Designing a nanobody against ribosomal protein uL24

The target was the archaeal large ribosomal subunit protein uL24: MNSRKPSKQRKKIALATEKEILKMMKVRLSEKLREKYRTRSVSVRKGDSVKILRGDFAGIEGKIIETDRHNQKVTVEGVTKEKVSGEQMRVPVHVSNVEMTTMDTGDRWRSDKFKQKTETPEPSTTEEVK

The starting nanobody, numbered sequentially along its chain, was: QVQLQESGGGLVQPGGSLRLSCAASGLTSLILSMGWFRQAPGKEREFVAMIRWDDDSTDYADSVKGRFTISRDNGKNTVYLQMDSLKPEDTAVYYCAADVPEYIDPYSGEMKLSWGQGTQVTVSS

The predicted pose of the binder on its target:
């Protein structure tokens, strides 16, 4: 009989899409980090430090400010250019052109988003039963 | 997904000690760091302590520095919080948290922590 329920297929596709998004945002690790974590790449996160490997901004190192999964790009501190108006504009860089030099695990633990009084941590990962 | 199980909470008199434990299971990736938050009734959840898995370096909230010690078990995915010289102000639900690279917001790239269910610590005479 038909074993292909639409809801199971949509859930499987959604999980694969999220996994594919994270895979597309993977950045290679520096030699030091590869030895420390025993892996070659990880998904880049806001606050990680990277070094630009090629292009007009090659050699610049800075923290990730924003990520753009749609275009597989990141914006990095110190990677800017001047607009016609005189303002500084951050220039997005493709994840394939950067190397992760530091994972920030200190400052992010103290983020204000974890101080939310009204949001209780999800104590269970099990689905709700009605 | 990563599951965190706390233990060791309870009732203790002021000046007493407790040791909290948190074991991580269901891992498909490495742990970058683990730690503890706490939330007292009517207050914001606050950071308590964390330990980095790569070099065992630690960070503490000022309110617990010198009284609490975070540590981990070599070869296990378990973190401990030794709480000494406990005060009534330390009364709260203590939550274990873990930073695992696969547990991030794929749209913003912001860190998401994995959370435990919490364990109650009550300091009362």

All structures and binding effects here were computed rather than measured, and experiments might show something different.

The first variant was D59N, in CDR2 of the binder, where the aspartate formed a salt bridge with target R110. In a word, the prediction was worse. No reliable complex emerged, and the starting design remained the running best. Asparagine is about the size of aspartate but uncharged, so the negative charge facing R110 probably mattered.

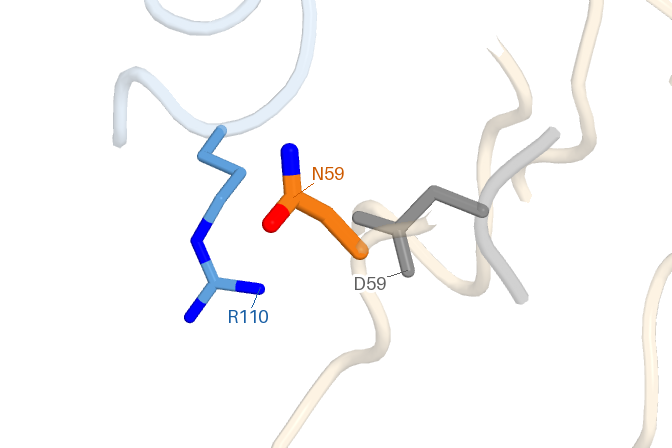
Binder mutation D59N beside target R110, with the old side chain in gray, the new one in orange and the target in blue. Only one of the repeated predictions is pictured each time, with dashes for its possible hydrogen bonds; the text counts only contacts that most of the models share.

P106W/M111Y changed two CDR3 residues. Binder P106 lay against target E18 and L22, while M111 touched target R45, R108 and F114 and hydrogen-bonded through its backbone to K113. The variant was predicted to hold the target more loosely than the running best, and it had no dependable pose. Two bulky rings may have crowded the loop, although either mutation could have been responsible.

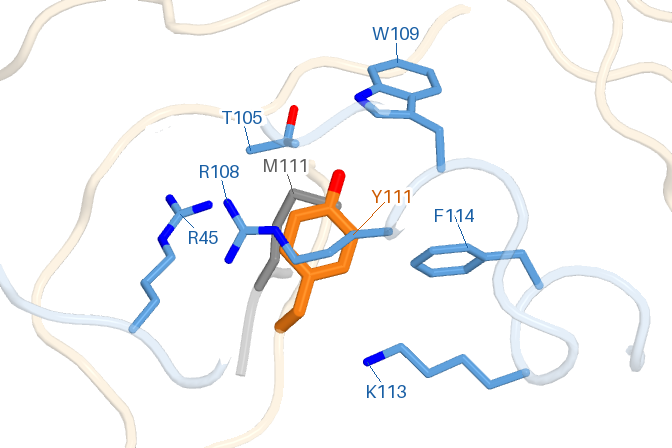
M111Y among target R45, R108, W109, K113 and F114.

L113D replaced a CDR3 leucine that rested on target W109 and F114. The complex was expected to be less stable, and its arrangement was uncertain. Aspartate offers little hydrophobic surface and is costly to strip of water, which likely made it a poor partner for these aromatic rings.

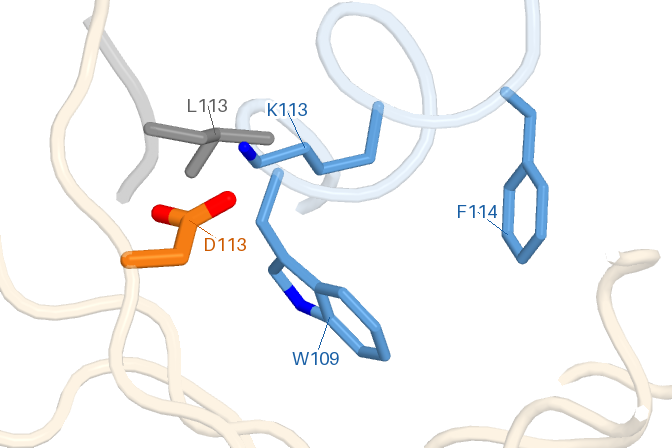
L113D near target W109, K113 and F114.

M50F/M111E altered the CDR2 methionine touching target W109 and the CDR3 methionine touching target R45, R108 and F114. In the model, the pair appeared to leave the nanobody worse at binding, with no clear placement. Glutamate might seem suited to the nearby arginines, but both mutations removed a flexible, nonpolar side chain from beside a target ring. Their effects could not be separated.

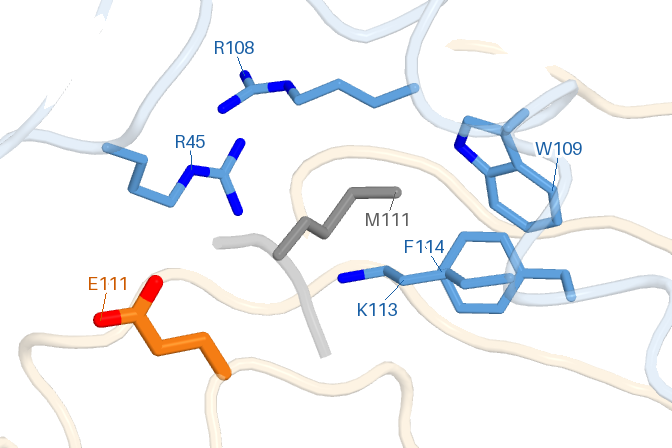
M111E in an overlay of the two designs, with target R45, R108, W109 and F114.

L32T shortened a CDR1 residue that contacted target Y37, M103 and T105. For this mutant, predicted binding was diminished, and no trustworthy pose was found. The smaller, more polar threonine may have failed to fill the space that leucine occupied.

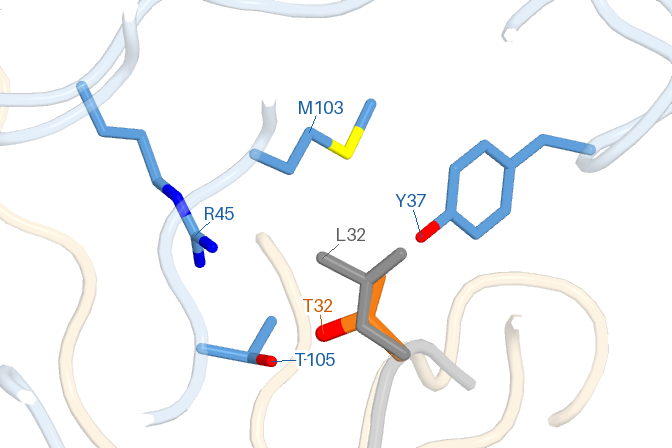
L32T in an overlay, with target Y37, M103 and T105.

L32Y/Y107Q enlarged the same leucine and replaced a CDR3 tyrosine that only grazed target R69. The computed verdict was again worse, without a well-defined complex. Together with L32T, this suggested that binder position 32 preferred leucine's size and shape, though Y107Q could also have contributed.

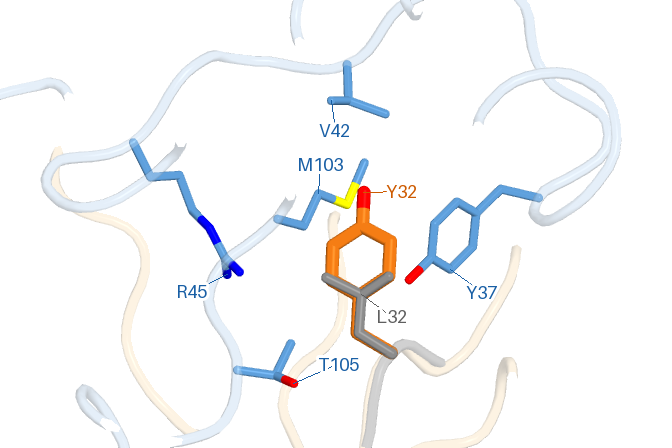
L32Y in an overlay, with target Y37, V42, M103 and T105.

S29D/G109I combined mutations in CDR1 and CDR3. Binder S29 had no persistent target contact, and G109 made a backbone hydrogen bond with the backbone of target K46. The variant was predicted to hold the target far more tightly and became the running best.

The binder shifted on the target. D29 still had no regular partner, but I109 nestled against target Y37, T39 and V42 and paired its backbone with those of S41 and S43. Binder D99 and D105 gained salt bridges with target R108 and K26, and I104 reached target K23, while binder L32 and D54 lost their hold on target Y37. Isoleucine favors extended backbones and supplies a hydrophobic side chain, so it plausibly anchored CDR3 along the target strand. It was never tested apart from S29D, however.

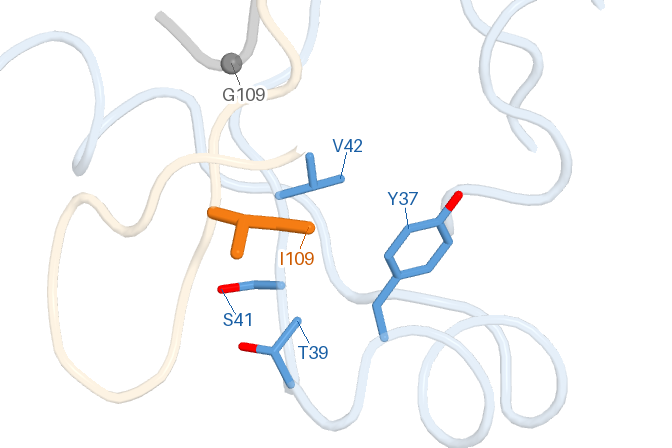
G109I in an overlay, with target Y37, T39, S41 and V42.

P106R, made with both of those mutations in place, changed a CDR3 proline that now lacked any lasting target contact. The complex was expected to be more stable, and the mutation was carried forward. R106 itself only brushed target T39. Elsewhere, binder L30 gained contact with target K36 and S33 hydrogen-bonded to target T105, while binder I104 and E110 drew away from target L22. Removing proline's backbone constraint may have let the loop settle differently, since the arginine's own contacts explained little.

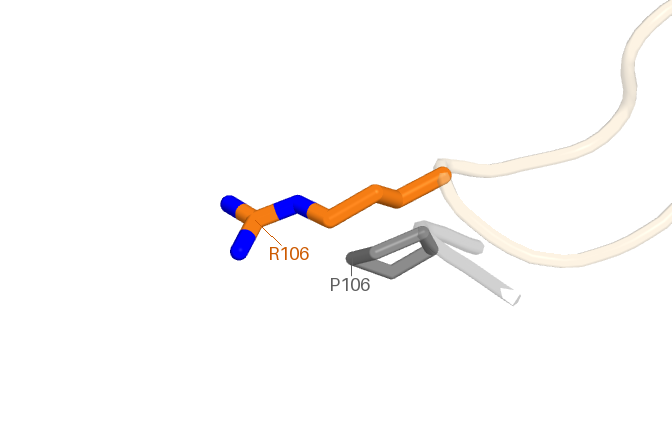
P106R, with no target residue close enough to be drawn.

G35S/Y107D came next. Binder G35, in CDR1, lightly touched target W109, while Y107 now lay against target R40 and used its backbone to hydrogen-bond with T39, R40 and S41. The modelled nanobody was worse at binding, and both mutations were dropped. D107 kept the backbone bonds and added a salt bridge to target R40, but the pose moved and binder S33 and M50 lost contact with target W109. Even a small side chain at position 35 may have disturbed the space around that tryptophan.

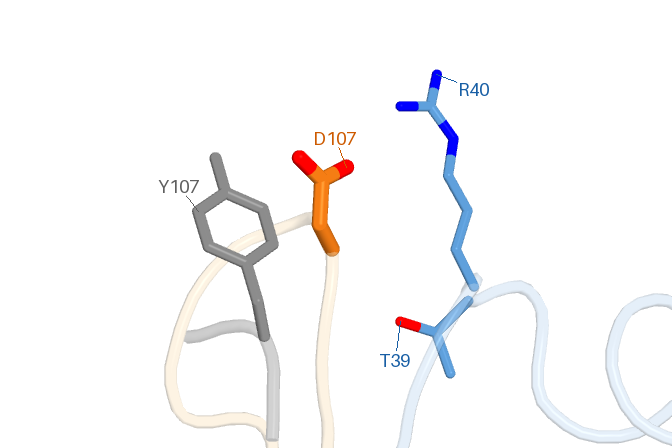
Y107D beside target T39 and R40.

L32P returned to the CDR1 leucine, now only in slight contact with target Y37, M103, D104, T105 and R108. Predicted binding was diminished. The proline skimmed target Y37 and D104 in a displaced pose. Binder R52 gained a salt bridge with target D104, but both it and S33 lost target T105. Proline restricts the backbone and lacks an amide hydrogen, so it may have upset the placement of neighboring S33.

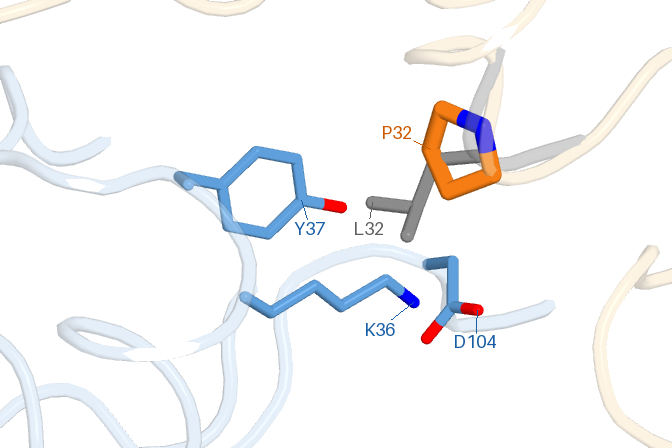
L32P in an overlay, with target K36, Y37 and D104.

G26R/G35D replaced two CDR1 glycines, G26 with no consistent target contact and G35 at the edge of target W109. The prediction, in short, was far worse, with no credible complex. A charged group beside the tryptophan was a plausible cause, in keeping with the variant containing G35S. Losing glycine at position 26 could also have strained the loop.

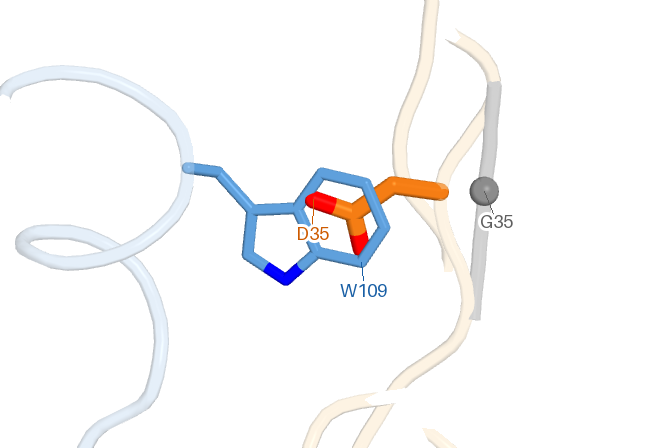
G35D in an overlay, with target W109.

Y107D was then tested alone, again replacing the ring that lay on target R40. The binder was predicted to hold on about as tightly as the running best, and the mutation was not adopted. The backbone bonds to target T39, R40 and S41 survived, though no salt bridge appeared. The pose shifted, bringing binder F37, L113 and W115 onto target F114. Position 107 thus seemed to work mainly through its backbone, and the earlier loss with G35S/Y107D pointed to G35S, alone or in combination.

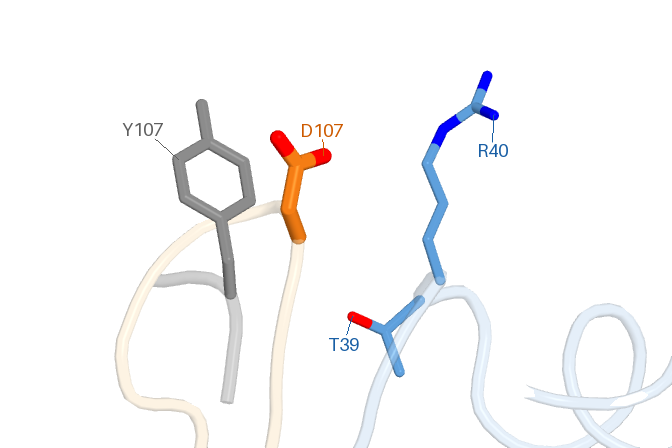
Y107D on its own, beside target T39 and R40.

G26E/I109Q changed the CDR1 glycine that lacked a steady partner and the CDR3 isoleucine seated on target Y37, T39 and V42. The complex was expected to be much less stable, and no convincing pose remained. Polar glutamine probably could not replace isoleucine as a hydrophobic anchor. Still, both variants that altered G26 fared badly, so that glycine may have mattered too.

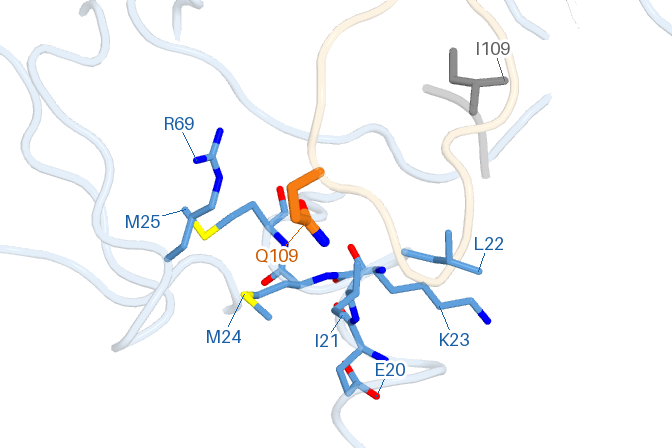
I109Q in an overlay, with target residues E20 through M25 and R69.

Y107S/S108G trimmed adjacent CDR3 residues. Binder Y107 ran along target T39, R40 and S41, while S108 touched target K26 and S41 and bonded through its backbone to T39. In the model, the pair left the nanobody far worse at binding and without a settled position. Since position 107 had tolerated aspartate, suspicion fell on the glycine, which could have made this stretch too flexible. Neither mutation was tried singly.

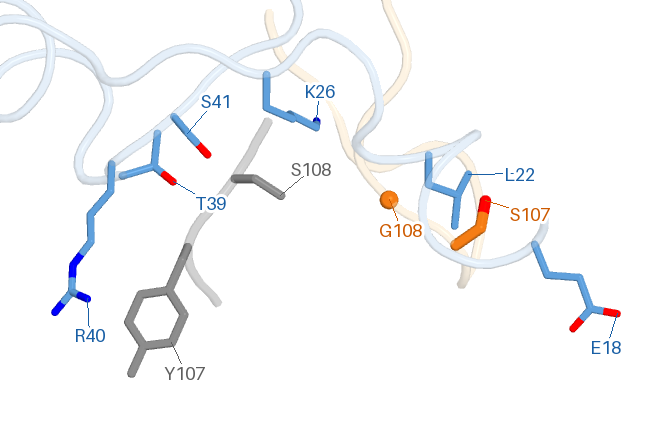
Y107S/S108G in an overlay, with target K26, T39, R40 and S41.

A97W/E110M altered two more CDR3 positions. Binder A97 sat against target W109, and E110 made only a glancing contact with target S43. Predicted binding was greatly diminished, and the complex could not be modelled with confidence. A tryptophan in place of alanine may have filled the room needed by the target's own tryptophan, although an effect of E110M could not be excluded.

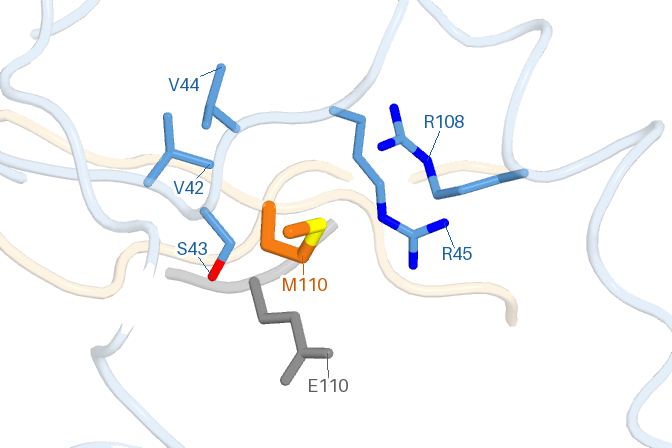
E110M in an overlay, with target V42, S43, V44, R45 and R108.

D59E/S108V changed the CDR2 aspartate paired with target R110 and the CDR3 serine that touched target K26 and S41 and bonded to T39. In a word, the prediction was better, and this variant became the running best. E59 preserved the salt bridge that asparagine could not have made. V108 still contacted target K26 and S41, though the bond to T39 disappeared, as did one of binder Y107's bonds to S41. Binder F37, I104 and E110 gained contacts with target F114, K23 and L22, respectively. Valine's preference for extended backbones may have steadied CDR3, but glutamate's longer reach could also have helped.

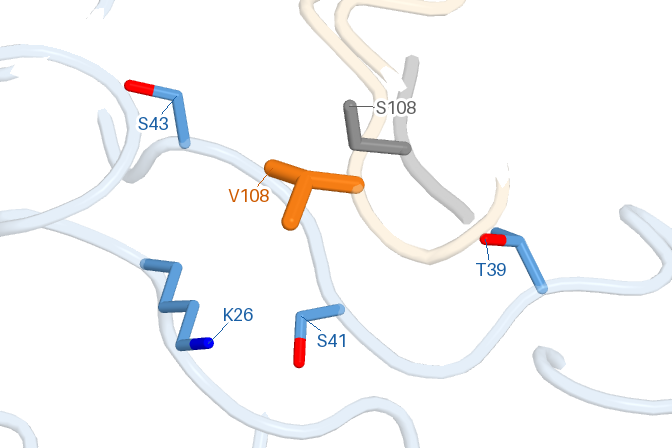
S108V among target K26, T39, S41 and S43.

D99L replaced a CDR3 aspartate that hydrogen-bonded to target T105 and lay against target R108 in a salt bridge. The variant was predicted to hold the target far more loosely and was discarded. L99 packed against target R108 and W109, but both polar interactions vanished. Binder S33 also lost its bond to target T105, and R52 its contact there. New framework contacts with target R110, K115 and K117 did not compensate, suggesting that the aspartate organized a polar network that hydrophobic contact could not replace.

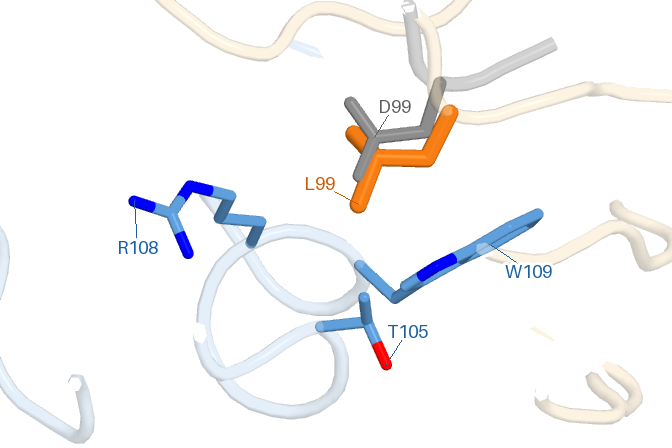
D99L beside target T105, R108 and W109.

The best design overall carried S29D/D59E/P106R/S108V/G109I. It had a confidently modelled interface and was predicted to bind far better than the starting nanobody: QVQLQESGGGLVQPGGSLRLSCAASGLTDLILSMGWFRQAPGKEREFVAMIRWDDDSTEYADSVKGRFTISRDNGKNTVYLQMDSLKPEDTAVYYCAADVPEYIDRYVIEMKLSWGQGTQVTVSS

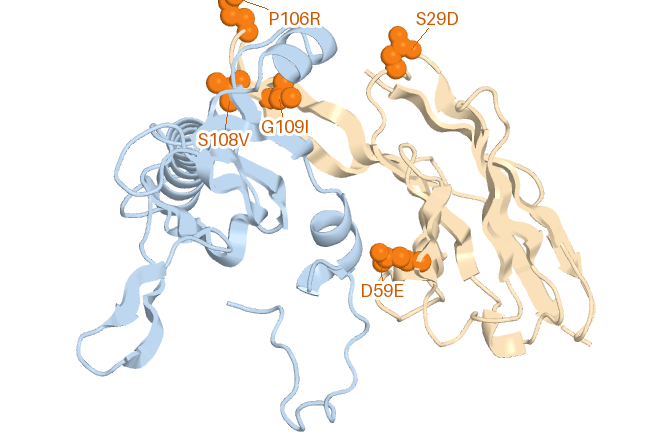
The whole final complex, with the target in pale blue, the binder in pale orange and the side chains that differ from the start as orange spheres.

Taken together, the predictions favored a binder that enclosed target W109 and F114 with largely nonpolar side chains. Binder F37, F47, M50, A97 and L113 surrounded the tryptophan, S33 hydrogen-bonded to it, and F37, L113 and W115 covered the phenylalanine. Around this patch they favored acidic residues, with aspartate at binder position 99 facing target T105 and R108, and glutamate or aspartate at 59 facing target R110.

They also favored a CDR3 backbone paired with the target from T39 to S43. The best design had the branched, hydrophobic V108 and I109 in this stretch, the latter seated on target Y37, T39 and V42, while the side chain at 107 was more negotiable. Nearby, binder I104 and D105 met the target helix with hydrophobic contact and a salt bridge to K23.

The predictions argued against neutralizing binder positions 59 or 99, placing a charge at 113, or replacing L32. With less certainty, because the mutations came in pairs, they discouraged enlarging G35 or A97 beside target W109, replacing G26, M50 or M111, and putting glycine at 108 or a polar side chain at 109.